# Fitting a minibinder to a transposase

Our target comes from an Actinomycetes protein containing an IS204/IS1001/IS1096/IS1165 transposase DDE domain. Its site is largely helical, mixing hydrophobic and charged side chains.

Target sequence: MTRPIRLKDADRACLRQIRQRCPELDRTTEYVRAFAVMMTERQGHRLEHWLTTIEGDDLPALRSLTVGMRRDQDAITNGLTLTYSSGAVEGAVTRAKAVKRAMYGRANLDLLRKRILAKT

Starting binder, with 70 residues and two helices: DDEDEDEDEDEDLSRAPRRIIAKLYLILARQLEKYARRLARAGDDPDLARAARAFAEIPEDIARDWLARQ

Folding the sequences together gives this model.
Amino acid sequence: MTRPIRLKDADRACLRQIRQRCPELDRTTEYVRAFAVMMTERQGHRLEHWLTTIEGDDLPALRSLTVGMRRDQDAITNGLTLTYSSGAVEGAVTRAKAVKRAMYGRANLDLLRKRILAKT
Amino acid sequence: DDEDEDEDEDEDLSRAPRRIIAKLYLILARQLEKYARRLARAGDDPDLARAARAFAEIPEDIARDWLARQ
Repeated sequence: MTRPIRLKDADRACLRQIRQRCPELDRTTEYVRAFAVMMTERQGHRLEHWLTTIEGDDLPALRSLTVGMRRDQDAITNGLTLTYSSGAVEGAVTRAKAVKRAMYGRANLDLLRKRILAKT
Repeated sequence: DDEDEDEDEDEDLSRAPRRIIAKLYLILARQLEKYARRLARAGDDPDLARAARAFAEIPEDIARDWLARQ
């Protein structure tokens, strides 16, 4: 086989194929995308519908997550809605930091490594 | 003074959504890895299996891509 065109382009095309062939992954990707939009656009009022939709689906890991989210629902809604200020520069920095912390946080990386490697 | 204002207020307000999006990406990564293992075991599409595994290991790029699609 020839070399891949670019890592990001090849991965994006393959992600679309994976979503088409795996409805469970497709639904999960849509739920993740919808939550990210709520973060970016400060639409915390959409959280209840998002939770109800997932609770009506058969995705055990997501349903387990929503149990904990229900207990913290006010804090999550406030964080999705109230942290945006009229200071556009500060808001943009806050959003970038939020994404990096969500992906770079110890729980994110440590849990993934432990599950994949199974070495300890 | 520099410790109590910046850390407490920013982290309290935005910490919960940040933790949730991180957990969502981990769930997605695990599903991608599970699918990649199934493809590899079947042996019918190694390029797709490799791509799925790569997505599971690069969550920062995935998050940035989705934020760009707003």

Every structure and binding effect here is computed, not measured. Swaps are always in the binder, and each mutant is built from and compared with the reference, the best design so far.

## Mutant 1

Problem: Ile21 contacts target Phe35, Ala36 and Met39; Ala51 contacts target Cys14. Is this binder improved by I21V, A22S, A51Y and A56T?

Solution: It appears not; predicted binding is comparable. In a different pose, Val21 reaches target Ile76 and Tyr51 meets target Leu112, perhaps offsetting lost contacts.

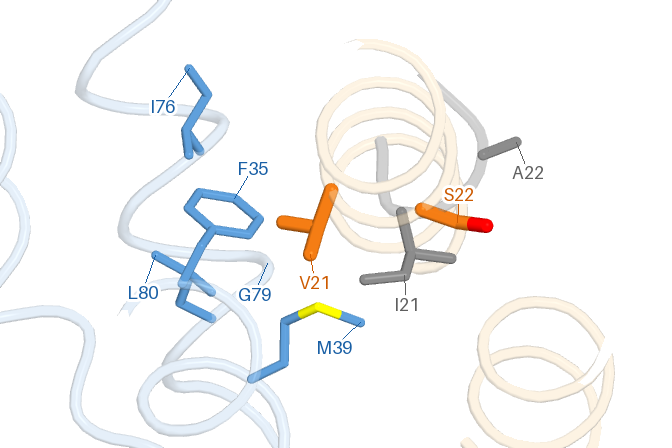
I21V and A22S near target Phe35 and Ile76, with old side chains gray, new ones orange and target residues blue. Only one of the repeated predictions is pictured each time, with dashes for its possible hydrogen bonds; the text goes by what most predictions agree on, which may be fewer bonds.

## Mutant 2

Problem: Do E11Q, S14G, R38T and Q70E, at positions without steady target contacts, improve complementarity?

Solution: No, predicted binding is about unchanged. The new residues also lack partners, which may explain why.

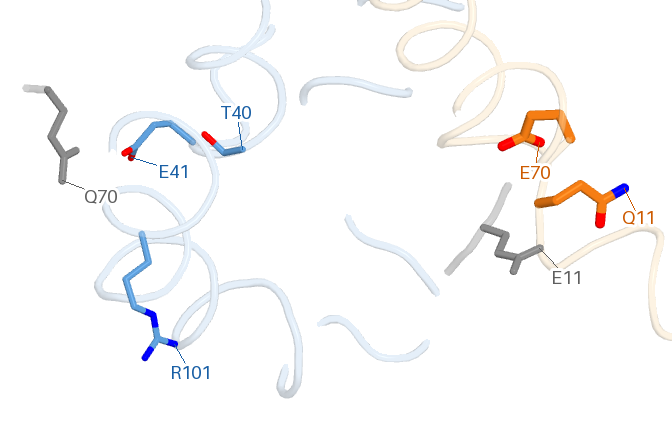
E11Q and Q70E, with target Thr40, Glu41 and Arg101.

## Mutant 3

Problem: R19Q, L26Q, R30Y and A56G also replace residues without lasting contacts. Is this mutant predicted to bind better?

Solution: No, far worse. The replacements gain no partners, and binder Pro17 loses target Phe35. Glycine may loosen the second helix, though no swap is tested alone.

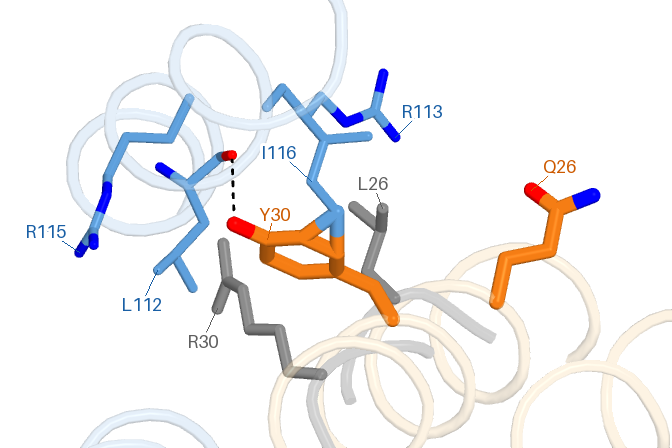
R30Y and L26Q, with target Leu112, Arg113 and Ile116.

## Mutant 4

Problem: Is the binder improved by L13I, R30K and E33W? Only Leu13 reaches the target, grazing its Ala75, Asn78 and Gly79.

Solution: It appears not; predicted binding worsens sharply. Ile13 loses contact, and both helices shed packing elsewhere, for reasons the contacts leave unclear.

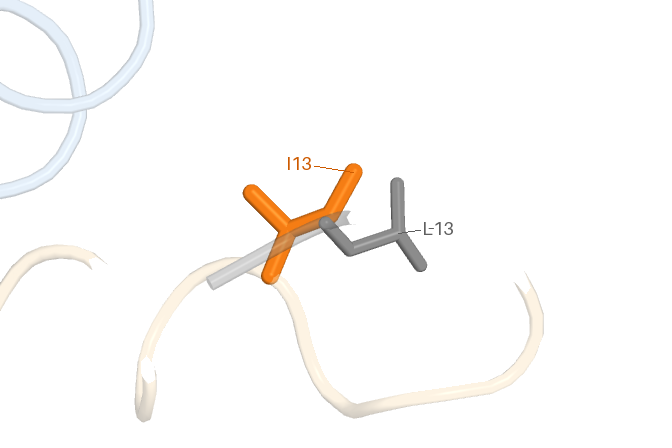
L13I, with no target residue near enough to draw.

## Mutant 5

Problem: Near Leu13, binder Pro17 rests against target Phe35, Met39, Gly79 and Leu80. Do L13Q, P17V and E33W improve complementarity?

Solution: No, modelled binding is similar. Gln13 packs against target Ala75 and Asn78, while Val17 trades target Phe35 for Ile76. Gains and losses may cancel.

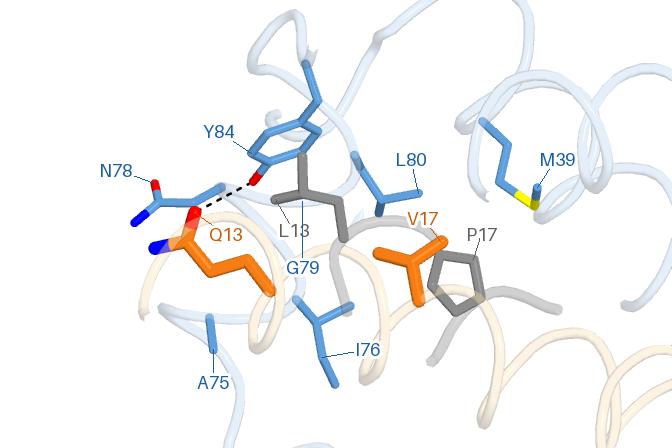
P17V and L13Q beside target Met39, Ala75 and Ile76.

## Mutant 6

Problem: Ala16, next to Pro17, touches target Ala75 and Ile76. Is the A16R, P17G, A22E and L67F mutant predicted to bind better?

Solution: No, worse. The pose changes, and Arg16 and Gly17 merely brush the target. This patch probably prefers nonpolar side chains.

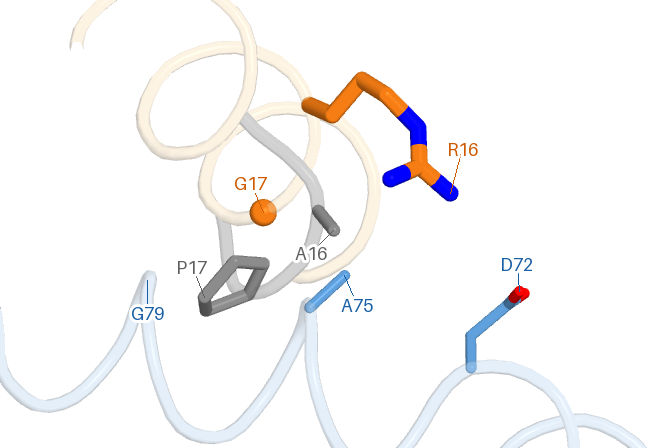
P17G and A16R near target Asp72, Ala75 and Gly79.

## Mutant 7

Problem: Ile20 nestles among target Phe35, Leu65, Met69 and Ile76. Is the binder improved by I20V, A54N, P59Q and A63F?

Solution: It appears not; the prediction is much worse. No reliable pose emerges, so contacts cannot tell us why.

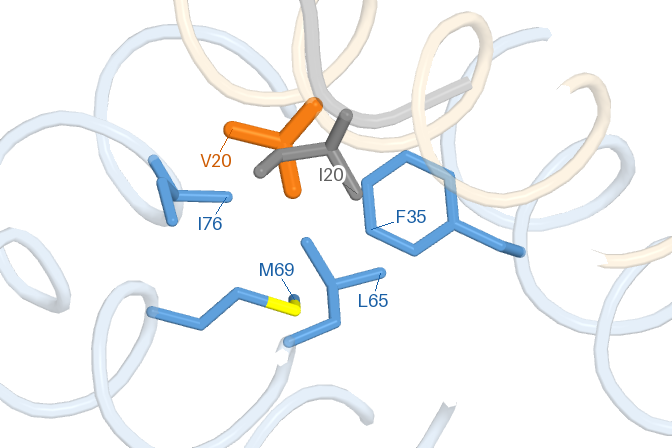
I20V laid onto the earlier pose, among target Phe35, Leu65, Met69 and Ile76.

## Mutant 8

Problem: Ala16 touches target Ile76, Ala51 touches target Cys14, and Arg69 lies near target Arg12. Do D1S, A16I, A51R and R69A improve complementarity?

Solution: Yes, predicted binding improves, and this becomes the reference. Ile16 keeps alanine's partners. Arg51 adds a salt bridge to target Asp11 and a hydrogen bond to target Ala10's backbone, while Ala69 removes a like-charge encounter. Better charge matching plausibly contributes.

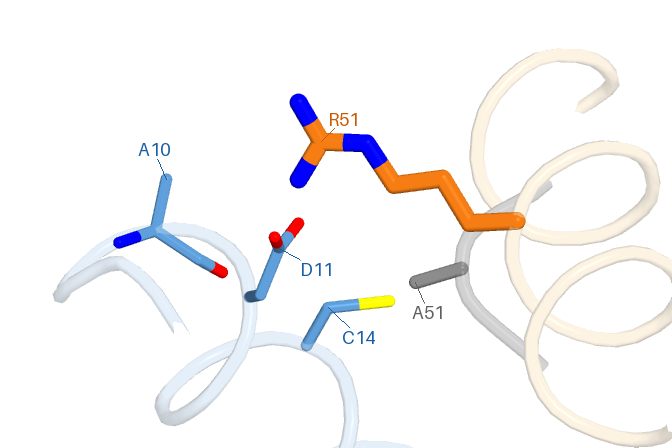
A51R beside target Ala10, Asp11 and Cys14.

## Mutant 9

Problem: Leu13 now skims target Gly79, Ser14 meets target Tyr84, and Pro17 keeps its patch. Is the L13Q, S14R and P17V mutant predicted to bind better?

Solution: Yes, and all three swaps carry forward. Gln13 meets target Ala75, and Val17 adds target Ile76. Arg14 lies against the target's Leu82 and Tyr84 and hydrogen-bonds to its Thr83 backbone. The other two swaps brought no gain in mutant 5, so Arg14 or the changed background may matter.

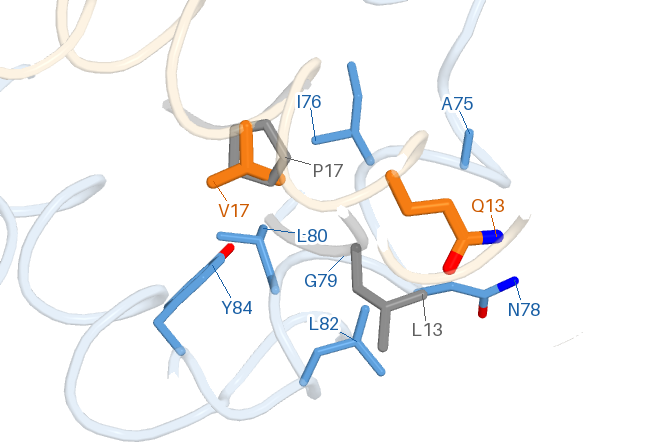
P17V and L13Q near target Ala75, Ile76 and Tyr84.

## Mutant 10

Problem: Val17 sits between target Phe35, Met39 and Ile76; Gln31 hydrogen-bonds to target Thr28. Is the binder improved by V17F, Q31E and D65S?

Solution: It appears not; predicted binding falls steeply. Phe17 loses those three partners, suggesting it is too bulky. Glu31 loses the hydrogen bond and may repel target Glu24.

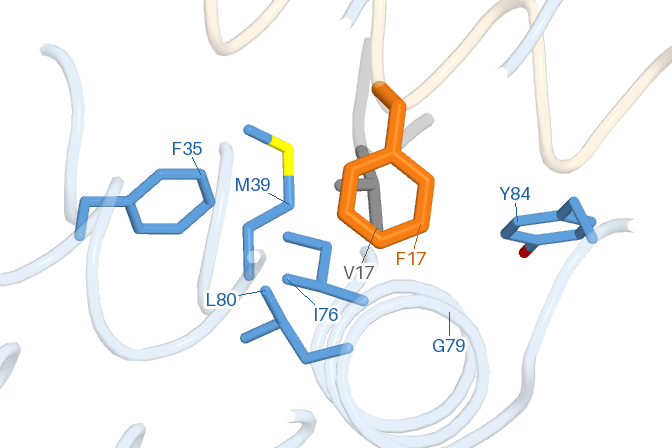
V17F, with target Phe35, Met39, Ile76 and Tyr84.

## Mutant 11

Problem: Leu24 contacts target Phe35 and Trp50, Leu28 target Leu25, Thr28 and Thr29, and Phe55 target Cys14, Leu15 and Ile18. Do R18I, L24W, L28F and F55K improve complementarity?

Solution: No, computed binding worsens greatly. Trp24 gains neighbors but loses target Phe35, Phe28 keeps only target Leu25, and Lys55 exchanges its hydrophobic partners for a salt bridge to target Asp11. Crowding and lost packing are likely costs.

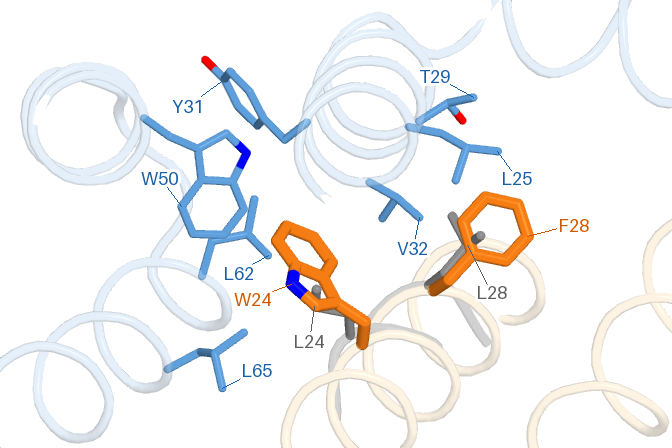
L24W and L28F near target Leu25, Val32 and Trp50.

## Mutant 12

Problem: Gln13 touches target Ala75, Ile21 target Phe35, Ala36 and Met39, and Tyr25 target Val32. Is the Q13D, I21R and Y25F mutant predicted to bind better?

Solution: No, worse. Asp13 hydrogen-bonds to target Asn78, but Arg21 loses target Ala36 and Phe25 disengages. Arginine's charge may suit its oily surroundings poorly.

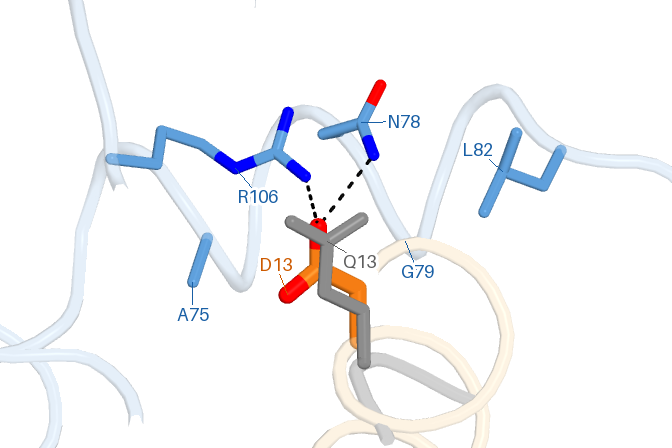
Q13D beside target Ala75 and Asn78.

## Mutant 13

Problem: Gln31 bonds to target Thr28, while Arg18 and Arg38 graze target Tyr84 and Cys22, respectively. Is the binder improved by R18H, Q31G and R38Y?

Solution: It appears not; the prediction hardly moves. His18 settles against target Tyr84, and Gly31 gives up the hydrogen bond, which seems dispensable or compensated.

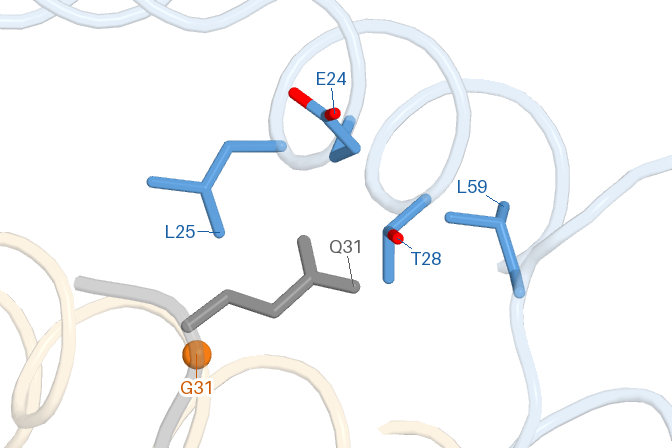
Q31G near target Glu24, Leu25 and Thr28.

## Mutant 14

Problem: Ile20 contacts target Phe35, Met69 and Ile76; Leu28 contacts target Leu25, Thr28 and Thr29. Do D12R, I20T, L28M and P59Y improve complementarity?

Solution: Yes, predicted binding improves, giving a new reference. Met28 also reaches target Val32, though Thr20 releases target Ile76. Arg12 brushes target Ala75, and Tyr59 target Leu15. Flexible methionine may follow the surface better, but its contribution is not isolated.

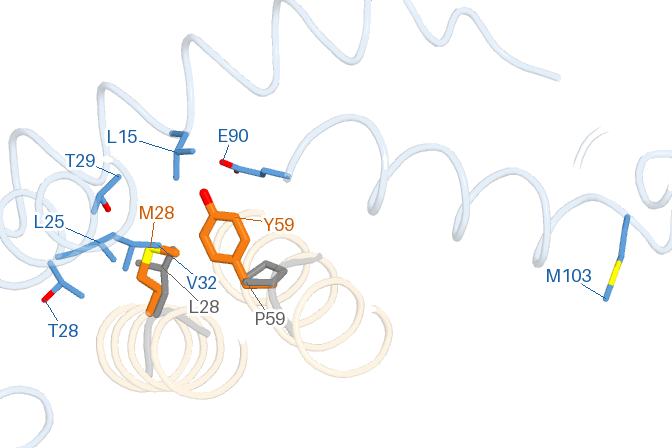
L28M and P59Y, with target Leu15, Leu25 and Val32.

## Mutant 15

Problem: Ile16 meets target Ile76, Leu24 target Phe35 and Trp50, and Phe55 the patch around target Leu15. Is the R12Q, I16V, L24I and F55A mutant predicted to bind better?

Solution: No, worse. Val16 and Ile24 retain their partners, but Ala55 leaves its patch for target Met103. The missing aromatic ring is a likely cause.

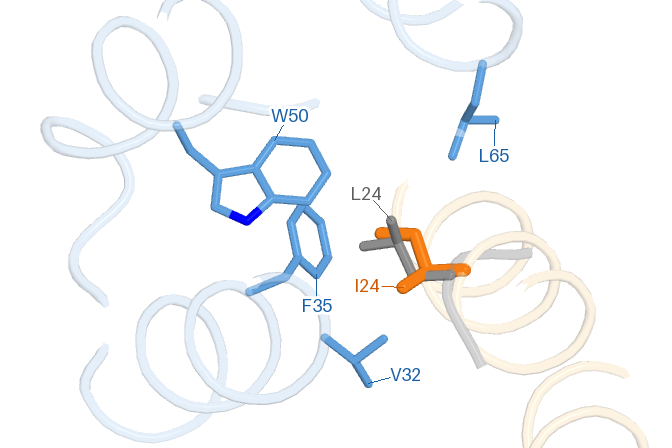
L24I among target Val32, Phe35, Trp50 and Leu65.

## Mutant 16

Problem: Arg18 contacts target Tyr84, Tyr25 contacts target Val32, and Ala52 skims target Ile18. Is the binder improved by R12F, R18Y, Y25F and A52R?

Solution: It appears not; predicted binding is far weaker. Tyr18 adds target Met39 and Arg52 presses against target Ile18, but binder Phe55 loses target Asp11 and Cys14. The long arginine may displace it.

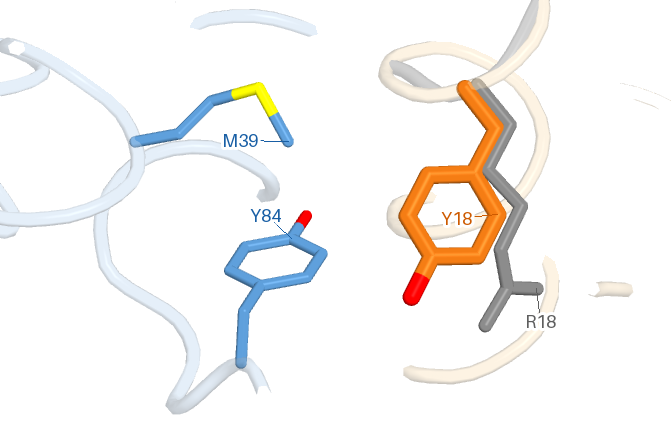
R18Y beside target Met39 and Tyr84.

## What this target wants

Mutant 14 is the overall best, predicted to bind far better than the start. It combines the swaps of mutants 8, 9 and 14.

Final sequence: SDEDEDEDEDERQRRIVRRTIAKLYLIMARQLEKYARRLARAGDDPDLARRARAFAEIYEDIARDWLAAQ

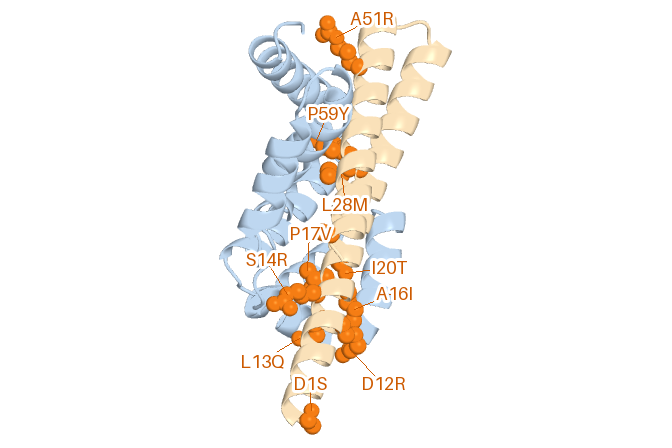
The final complex, with the target pale blue, the binder pale orange and changed side chains as orange spheres.

The predictions favor a stripe of moderately sized nonpolar side chains along the binder's first helix. Ile16, Val17 and Ile21 cover the region around target Phe35, Met39 and Ile76, while Leu24, Ile27 and Met28 cover target Leu25, Val32 and Leu65. Threonine is accommodated at binder position 20.

On the second helix, they favor aromatic Phe55 against target Cys14, Leu15 and Ile18. Binder Arg14, Arg51 and uncharged Ala69 accompany gains, although Arg51's salt bridge is absent from the final model.

They disfavor mutants with glycine or phenylalanine at binder position 17, arginine at 16, 21 or 52, aromatics at 24 and 28, or no ring at 55. Because the swaps come in groups, each preference remains an inference.